Biochemist: The target is a putative integral membrane protein from Actinokineospora, possibly just one domain of it: MLALVLGGLPLTVLGADAARQPDNRAHVDRAETARAQARAVAIAEALFSYSSADLPAQRAEIADLITGDLVTQYTDLLDQAEKGVREQQVAFTSKVTHSGVRLLDPGKAEVLLFLTQSSTRPGEAPQSAGAQFVLTLVRGDSGWQQAKGSAIDLLGAR

The starting minibinder is: SILALLIIFLQPHLAALAKDDKDYKGDEDSAKKLADKAADYAGDFFDLDVDSDYIEKEDGYYKFEFEFDFKGEDQTIYIYVNEDNGKVIARS

In silico complex, binder last:
Amino acid sequence: MLALVLGGLPLTVLGADAARQPDNRAHVDRAETARAQARAVAIAEALFSYSSADLPAQRAEIADLITGDLVTQYTDLLDQAEKGVREQQVAFTSKVTHSGVRLLDPGKAEVLLFLTQSSTRPGEAPQSAGAQFVLTLVRGDSGWQQAKGSAIDLLGAR
Amino acid sequence: SILALLIIFLQPHLAALAKDDKDYKGDEDSAKKLADKAADYAGDFFDLDVDSDYIEKEDGYYKFEFEFDFKGEDQTIYIYVNEDNGKVIARS
Repeated sequence: MLALVLGGLPLTVLGADAARQPDNRAHVDRAETARAQARAVAIAEALFSYSSADLPAQRAEIADLITGDLVTQYTDLLDQAEKGVREQQVAFTSKVTHSGVRLLDPGKAEVLLFLTQSSTRPGEAPQSAGAQFVLTLVRGDSGWQQAKGSAIDLLGAR
Repeated sequence: SILALLIIFLQPHLAALAKDDKDYKGDEDSAKKLADKAADYAGDFFDLDVDSDYIEKEDGYYKFEFEFDFKGEDQTIYIYVNEDNGKVIARS
């Protein structure tokens, strides 16, 4: 069923898999949970918001936002999309509408994100759609405010 | 994963396809036309050679398979076209 996940897809499997055991630290450490959540929102909005004019700045910020395999994955995607972004003059603007921490370990968090991404081209009305995914965070040396994203997984994936 | 990122970037453009296709009839041929447009868009935007194949009708959606090479690895994503209104969505 597609209806519940993306404005129509059912989330029956996702709901079970997205929810962690009741005894995880997300419910005990409210302050740490809030920091991880806020950092995940900031990372997601940054990764999925840019324009042709911003590509060099976006590439320079990658090391501050993400780490691990996600660095290569995101960089490879930008490399493939660079021609399209420049030729079409498309700009992406993203806003997280809902989020929640499903797992908070000492060095790792998993944050559910519901994001609306808009794309625009010169002379055209914005086009937008929702995306729902989990961002995995690795805690920074100075805390969750310095955490970096290490993986992105779509909700509803098998 | 790379597919998750690709799908997130692709989805806004797919959402607009049905708005521009006033001739959508809700049949397989009309859905294939929208899926082919989605394949053309993804291929043009990401500089990919996308092969689109119809798979089946599933729960009110026409399901298509997009196959392409990305950085030397064969990748597959699925495209769903809503039977009633032509809304196009992508999944891994």

Structural biologist: Every structure and binding outcome here comes from computation rather than experiment.

Biochemist: The first round mutates binder histidine 13 to tryptophan. The histidine hydrogen-bonds to target Arg121. Is the variant predicted to be a stronger binder?

Structural biologist: No, equivalent. Trp13 rests against Arg121, so surface contact may compensate for the lost bond. The parent sequence stays unchanged.

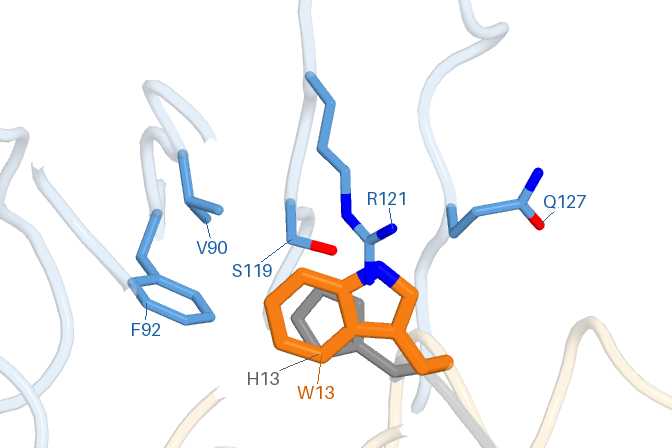
Histidine 13 to tryptophan, with the old side chain gray, the new one orange, and target residues including Phe92 and Arg121 blue. The close-ups each come from a single predicted structure, whose polar contacts are dashed; the text counts only contacts that most of the models share.

Biochemist: True or false: leucine 6 to valine, at a first-helix position touching target Leu77, weakens predicted binding.

Structural biologist: False; it barely shifts. Valine still reaches Leu77, which apparently suffices. The parent keeps leucine.

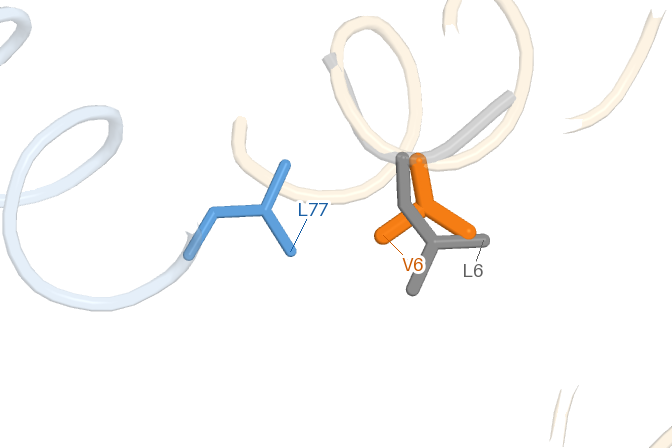
Leucine 6 to valine, beside target Leu77.

Biochemist: Binder Ile2 lies against target Gln73 and Leu77. Is isoleucine 2 to leucine a predicted gain of affinity?

Structural biologist: No, affinity is unchanged in the model, so isoleucine stays. Leu2 retains only Gln73, suggesting that the Leu77 contact from here is dispensable.

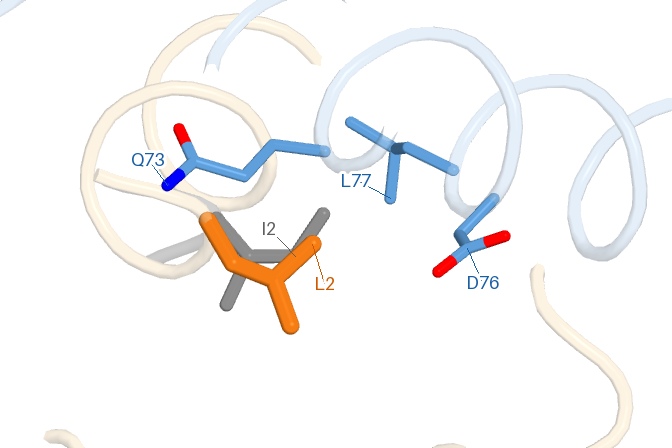
Isoleucine 2 to leucine, near target Gln73 and Leu77.

Biochemist: Does the design bind better in the model with aspartate 59 to tyrosine, at a loop position without lasting target contact?

Structural biologist: No, about the same, and it is dropped. Tyrosine finds no partner either. Binder Lys63 approaches the similarly charged target Arg158, without evident cost.

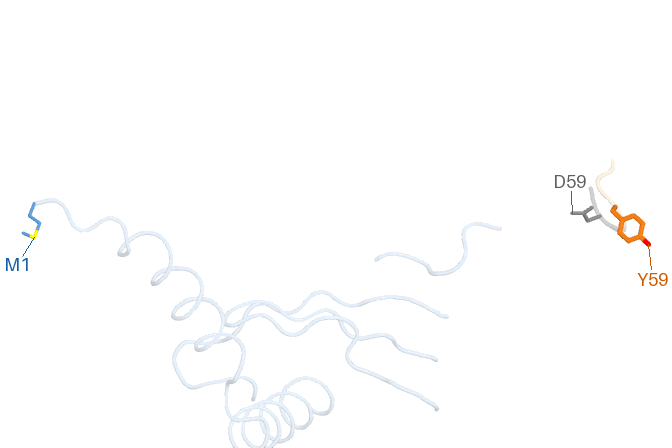
Aspartate 59 to tyrosine, with target Met1.

Biochemist: Next come leucine 5 to isoleucine, lysine 87 to arginine and alanine 90 to valine. Leu5 nestles among target Phe48, Leu70, Gln73 and Tyr74; the others sit on a strand, off the interface. Is this a stronger predicted binder?

Structural biologist: No, weaker, so all are discarded. Ile5 keeps those partners and adds Leu77, but binder Phe45 loses target Gly84 and Val90. Branching near the backbone might suit the helix poorly, though no mutation can be singled out.

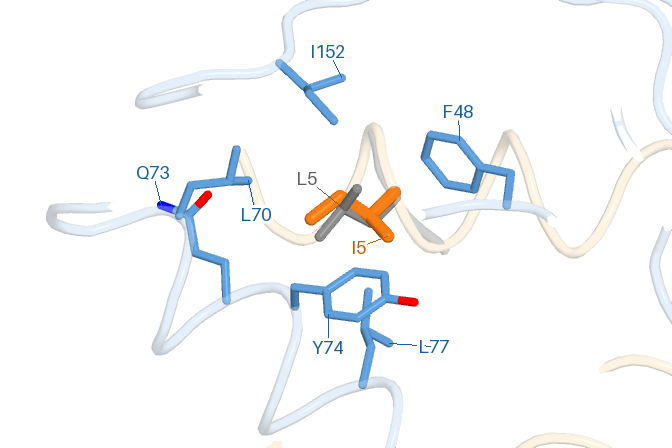
Leucine 5 to isoleucine, among target Phe48, Leu70, Gln73, Tyr74 and Leu77.

Biochemist: True or false: alanine 90 to tyrosine, alone at that noncontacting binder position, weakens predicted binding.

Structural biologist: True, and by a lot, so alanine stays. Tyr90 makes no target contact to explain it. Perhaps larger residues here disturb the binder's fold, which would also fit the valine round.

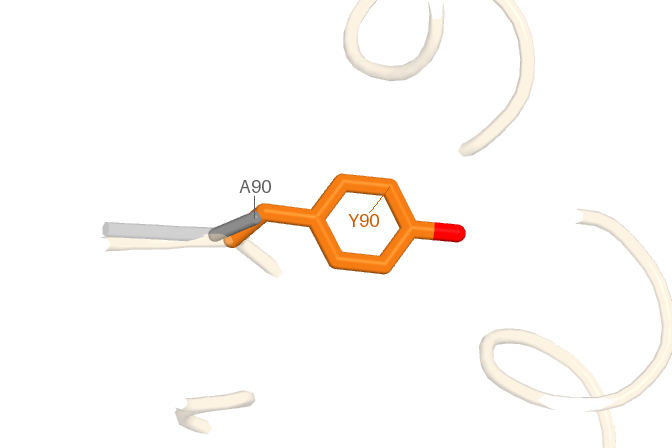
Alanine 90 to tyrosine, with no target residue close enough to draw.

Biochemist: Now take alanine 16 to leucine, lysine 22 to aspartate and alanine 42 to methionine. Only Ala16 touches the target, at Gln127. Is a gain of affinity expected?

Structural biologist: No, predicted affinity holds level, and none is kept. Leu16 still meets Gln127, the other two stay unengaged, and small contact gains and losses elsewhere may cancel.

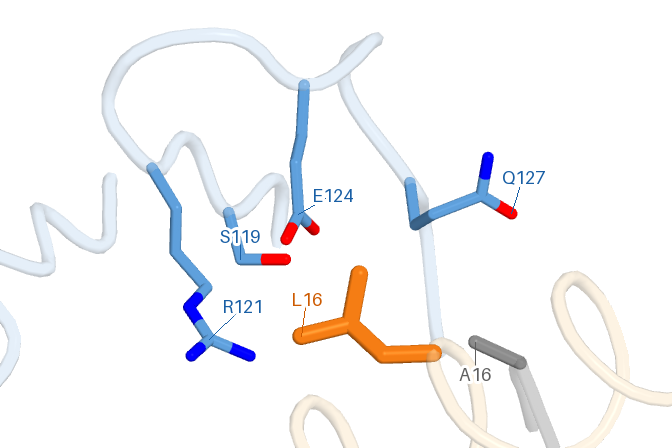
Alanine 16 to leucine, near target Arg121, Glu124 and Gln127.

Biochemist: Binder Pro12 touches target Gln117 and Ser128, and His13 bonds to Arg121. Phe45, in the binder's second helix, covers target Ala81, Gly84, Val85, Val90 and Phe92. Is modelled binding better with proline 12 to glutamine, histidine 13 to tyrosine and phenylalanine 45 to histidine?

Structural biologist: No, far worse, so the parent stands. Gln12 meets Phe92 and Gln117, Tyr13 trades Arg121 for Phe92, and His45 retains only Gly84. Uncovering that hydrophobic patch is a plausible cause, but the mutations are not separated.

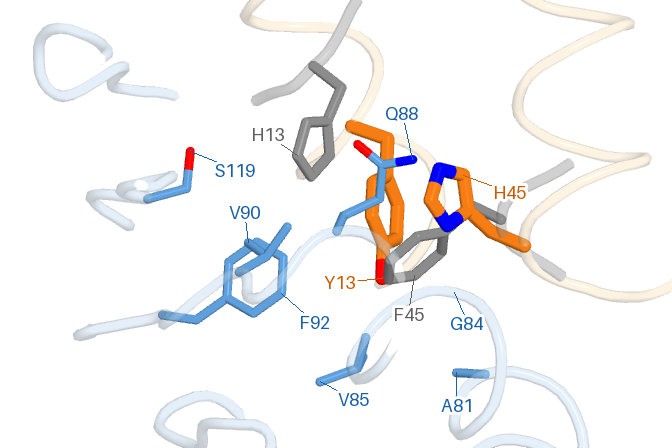
Phenylalanine 45 to histidine and histidine 13 to tyrosine, near target Ala81, Gly84, Val85, Val90 and Phe92.

Biochemist: Tyr41, also in the second helix, only grazes target Gln88 and Arg121. Is the tyrosine 41 to glutamate variant predicted to be stronger?

Structural biologist: Yes, stronger, and it becomes the parent sequence. Glu41 forms a salt bridge with Arg121, so the gain likely comes from replacing a marginal contact with complementary charge. Binder Leu48 also reaches target Gln80.

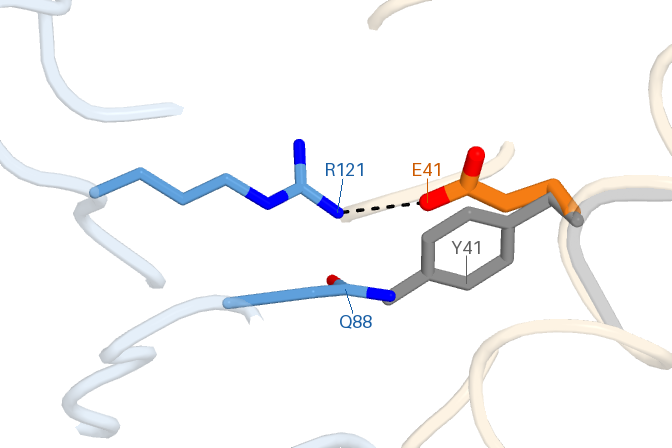
Tyrosine 41 to glutamate, beside target Gln88 and Arg121.

Biochemist: Binder Phe9 sits against target Phe48, Tyr50, Tyr74 and Leu77. True or false: phenylalanine 9 to tryptophan weakens predicted binding.

Structural biologist: False; it hardly moves, and tryptophan is not adopted. The larger ring adds target Leu78 and Ala81, but binder Phe45 loses target Phe92, possibly offsetting that.

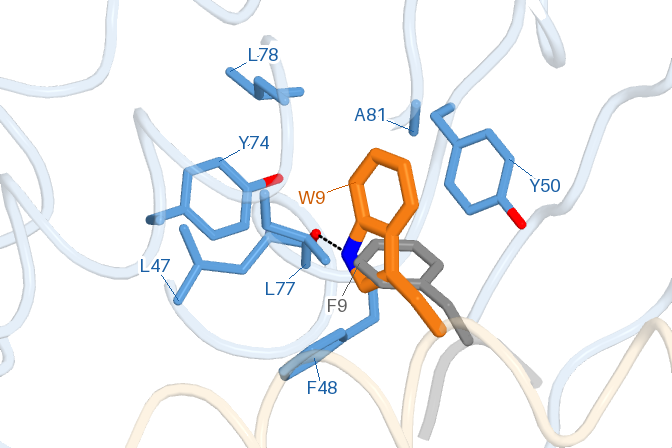
Phenylalanine 9 to tryptophan, among target Phe48, Tyr50, Tyr74, Leu77, Leu78 and Ala81.

Biochemist: What about phenylalanine 9 to glutamine, alanine 16 to arginine and aspartate 20 to glutamine? Phe9 has those same partners, Ala16 touches target Gln127, and Asp20 has none. Is this a predicted gain of affinity?

Structural biologist: Yes, predicted affinity improves, and all three enter the parent sequence. Gln9 hydrogen-bonds to target Tyr50 and Gln117 and touches Phe92. Arg16 forms a salt bridge with target Glu124 and lies along Gln127 and Arg121, despite the latter's like charge. Gln20 just brushes Glu124. Matching these polar groups probably helps, though no single mutation can take the credit.

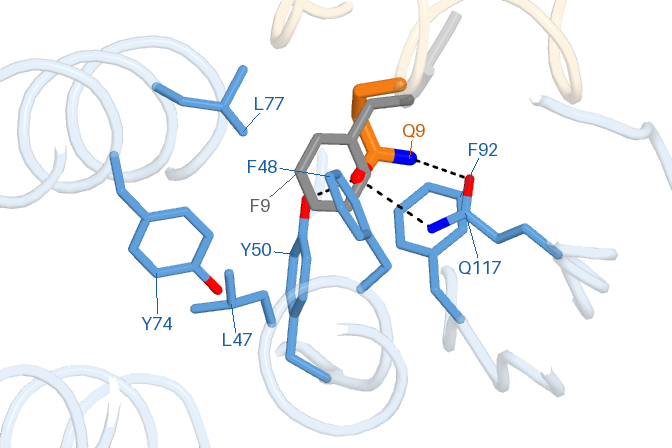
Phenylalanine 9 to glutamine, near target Tyr50, Phe92 and Gln117.

Biochemist: Binder Leu5 now touches target Leu77 and Ile152 besides its original partners. Lys19 skims target Gln127, and loop residue Asp47 has a backbone hydrogen bond with target Gln80. Is modelled binding better with leucine 5 to phenylalanine, lysine 19 to arginine and aspartate 47 to glutamate?

Structural biologist: No, worse, and the set is dropped. Phe5 adds target Leu47, Arg19 bonds to the backbone of target Pro126, and Glu47 swaps Gln80 for a salt bridge with Lys83. These contacts don't explain the decline; crowding at position 5 is one possibility.

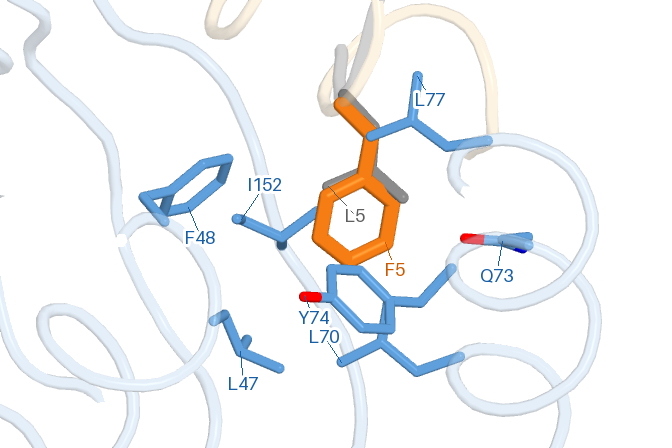
Leucine 5 to phenylalanine, among target Leu47, Phe48, Leu70, Tyr74 and Ile152.

Biochemist: Ile8, in the first helix, fits against target Phe48, Ala131, Phe133 and Leu154. Is isoleucine 8 to methionine expected to give a stronger binder?

Structural biologist: No, a much weaker one in the prediction, so isoleucine stays. Met8 has the same partners, although binder Gln9 loses target Phe92. This hydrophobic site may favor a compact, branched shape over a flexible chain.

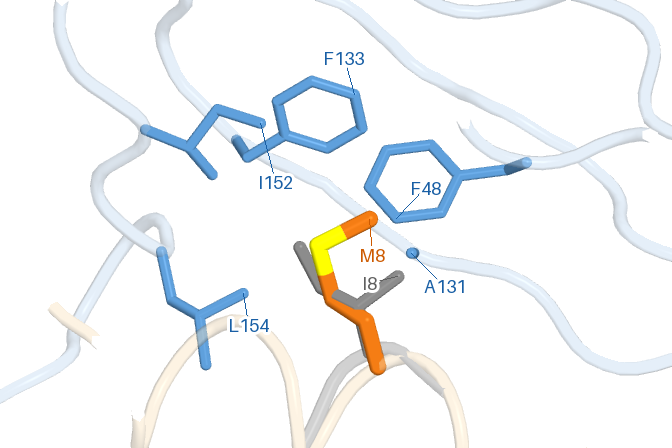
Isoleucine 8 to methionine, against target Phe48, Ala131, Phe133 and Leu154.

Biochemist: Binder Ile2 touches target Gln73 and Leu77, Phe46 touches Leu77, Gln80 and Ala81, and Phe70, on a strand, touches Asp76 and Gln80. True or false: isoleucine 2 to aspartate, phenylalanine 46 to methionine and phenylalanine 70 to leucine together weaken predicted binding.

Structural biologist: True, severely, and none is kept. Asp2, Met46 and binder Leu6 all lose target Leu77, binder Leu70 lacks the Asp76 contact, and binder Ser1 loses its hydrogen bond to Gln73. Stripping hydrophobic cover from this target helix probably hurts, though the blame cannot be divided.

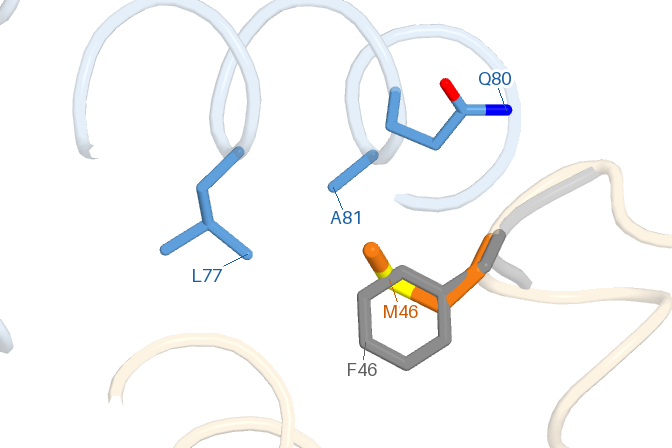
Phenylalanine 46 to methionine, beside target Leu77, Gln80 and Ala81.

Biochemist: Binder Pro12 now rests on target Phe92, Gln117 and Ala129. Is proline 12 to tyrosine a predicted gain of affinity?

Structural biologist: No, it sharply reduces modelled affinity, so proline remains. Tyr12 hydrogen-bonds to target Ser119 and Arg121 but loses Gln117, while binder His13 loses its Arg121 bond and Gln9 loses Phe92. Proline's small, rigid ring may seat the helix against these strands, consistent with the earlier round containing Gln12.

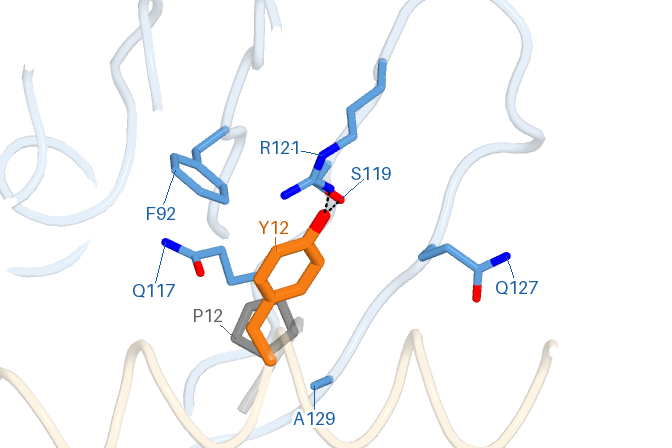
Proline 12 to tyrosine, near target Phe92, Gln117, Ser119 and Arg121.

Biochemist: Does the design bind better in the model with glutamine 75 to arginine, at a strand position off the interface?

Structural biologist: No, about the same, presumably because arginine doesn't engage the target either. The parent sequence stands.

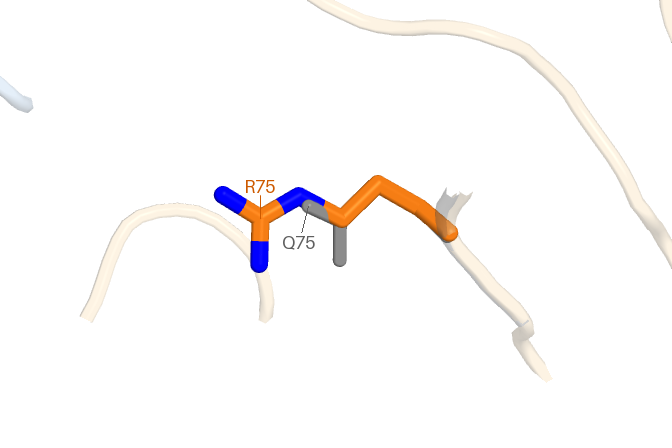
Glutamine 75 to arginine, with no target residue within drawing range.

Biochemist: Which design comes out best overall?

Structural biologist: The one carrying Gln9, Arg16, Gln20 and Glu41, with a confidently modelled interface and better predicted binding than the start: SILALLIIQLQPHLARLAKQDKDYKGDEDSAKKLADKAADEAGDFFDLDVDSDYIEKEDGYYKFEFEFDFKGEDQTIYIYVNEDNGKVIARS

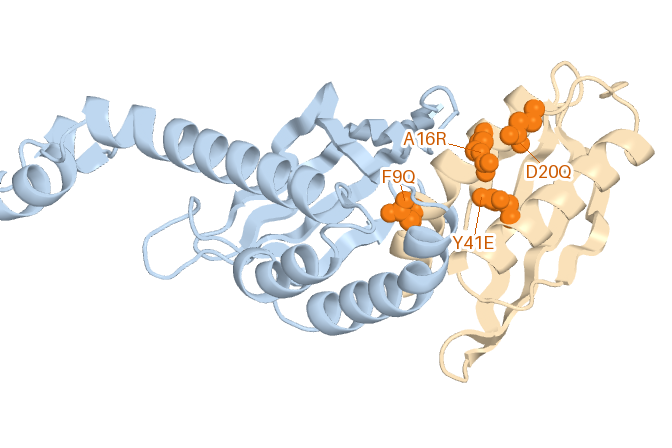
The final complex, with the target pale blue, the binder pale orange, and side chains that differ from the start as orange spheres.

Biochemist: What does this target want from a binder?

Structural biologist: The predictions favor a closely fitted hydrophobic core with matched polar groups beside it. In the binder's first helix, that means branched Ile8 against target Phe48 and Phe133, and compact Pro12 against Phe92 and Gln117. Leu5, Phe45, Phe46 and Phe70 cover the target's helical surface and look worth preserving, though they change only in combinations.

On the polar side, the predictions favor an acid at binder position 41 for target Arg121. As a set, they also favor Gln9 for target Tyr50 and Gln117, Arg16 for Glu124, and Gln20 nearby. Binder positions 2 and 6 tolerate similar aliphatic residues, and 13 accepts tryptophan. Avoid methionine at 8, bulk at 12 or 90, and uncovering target Leu77 or the patch around Val85. Extra contacts alone do not ensure better predicted binding.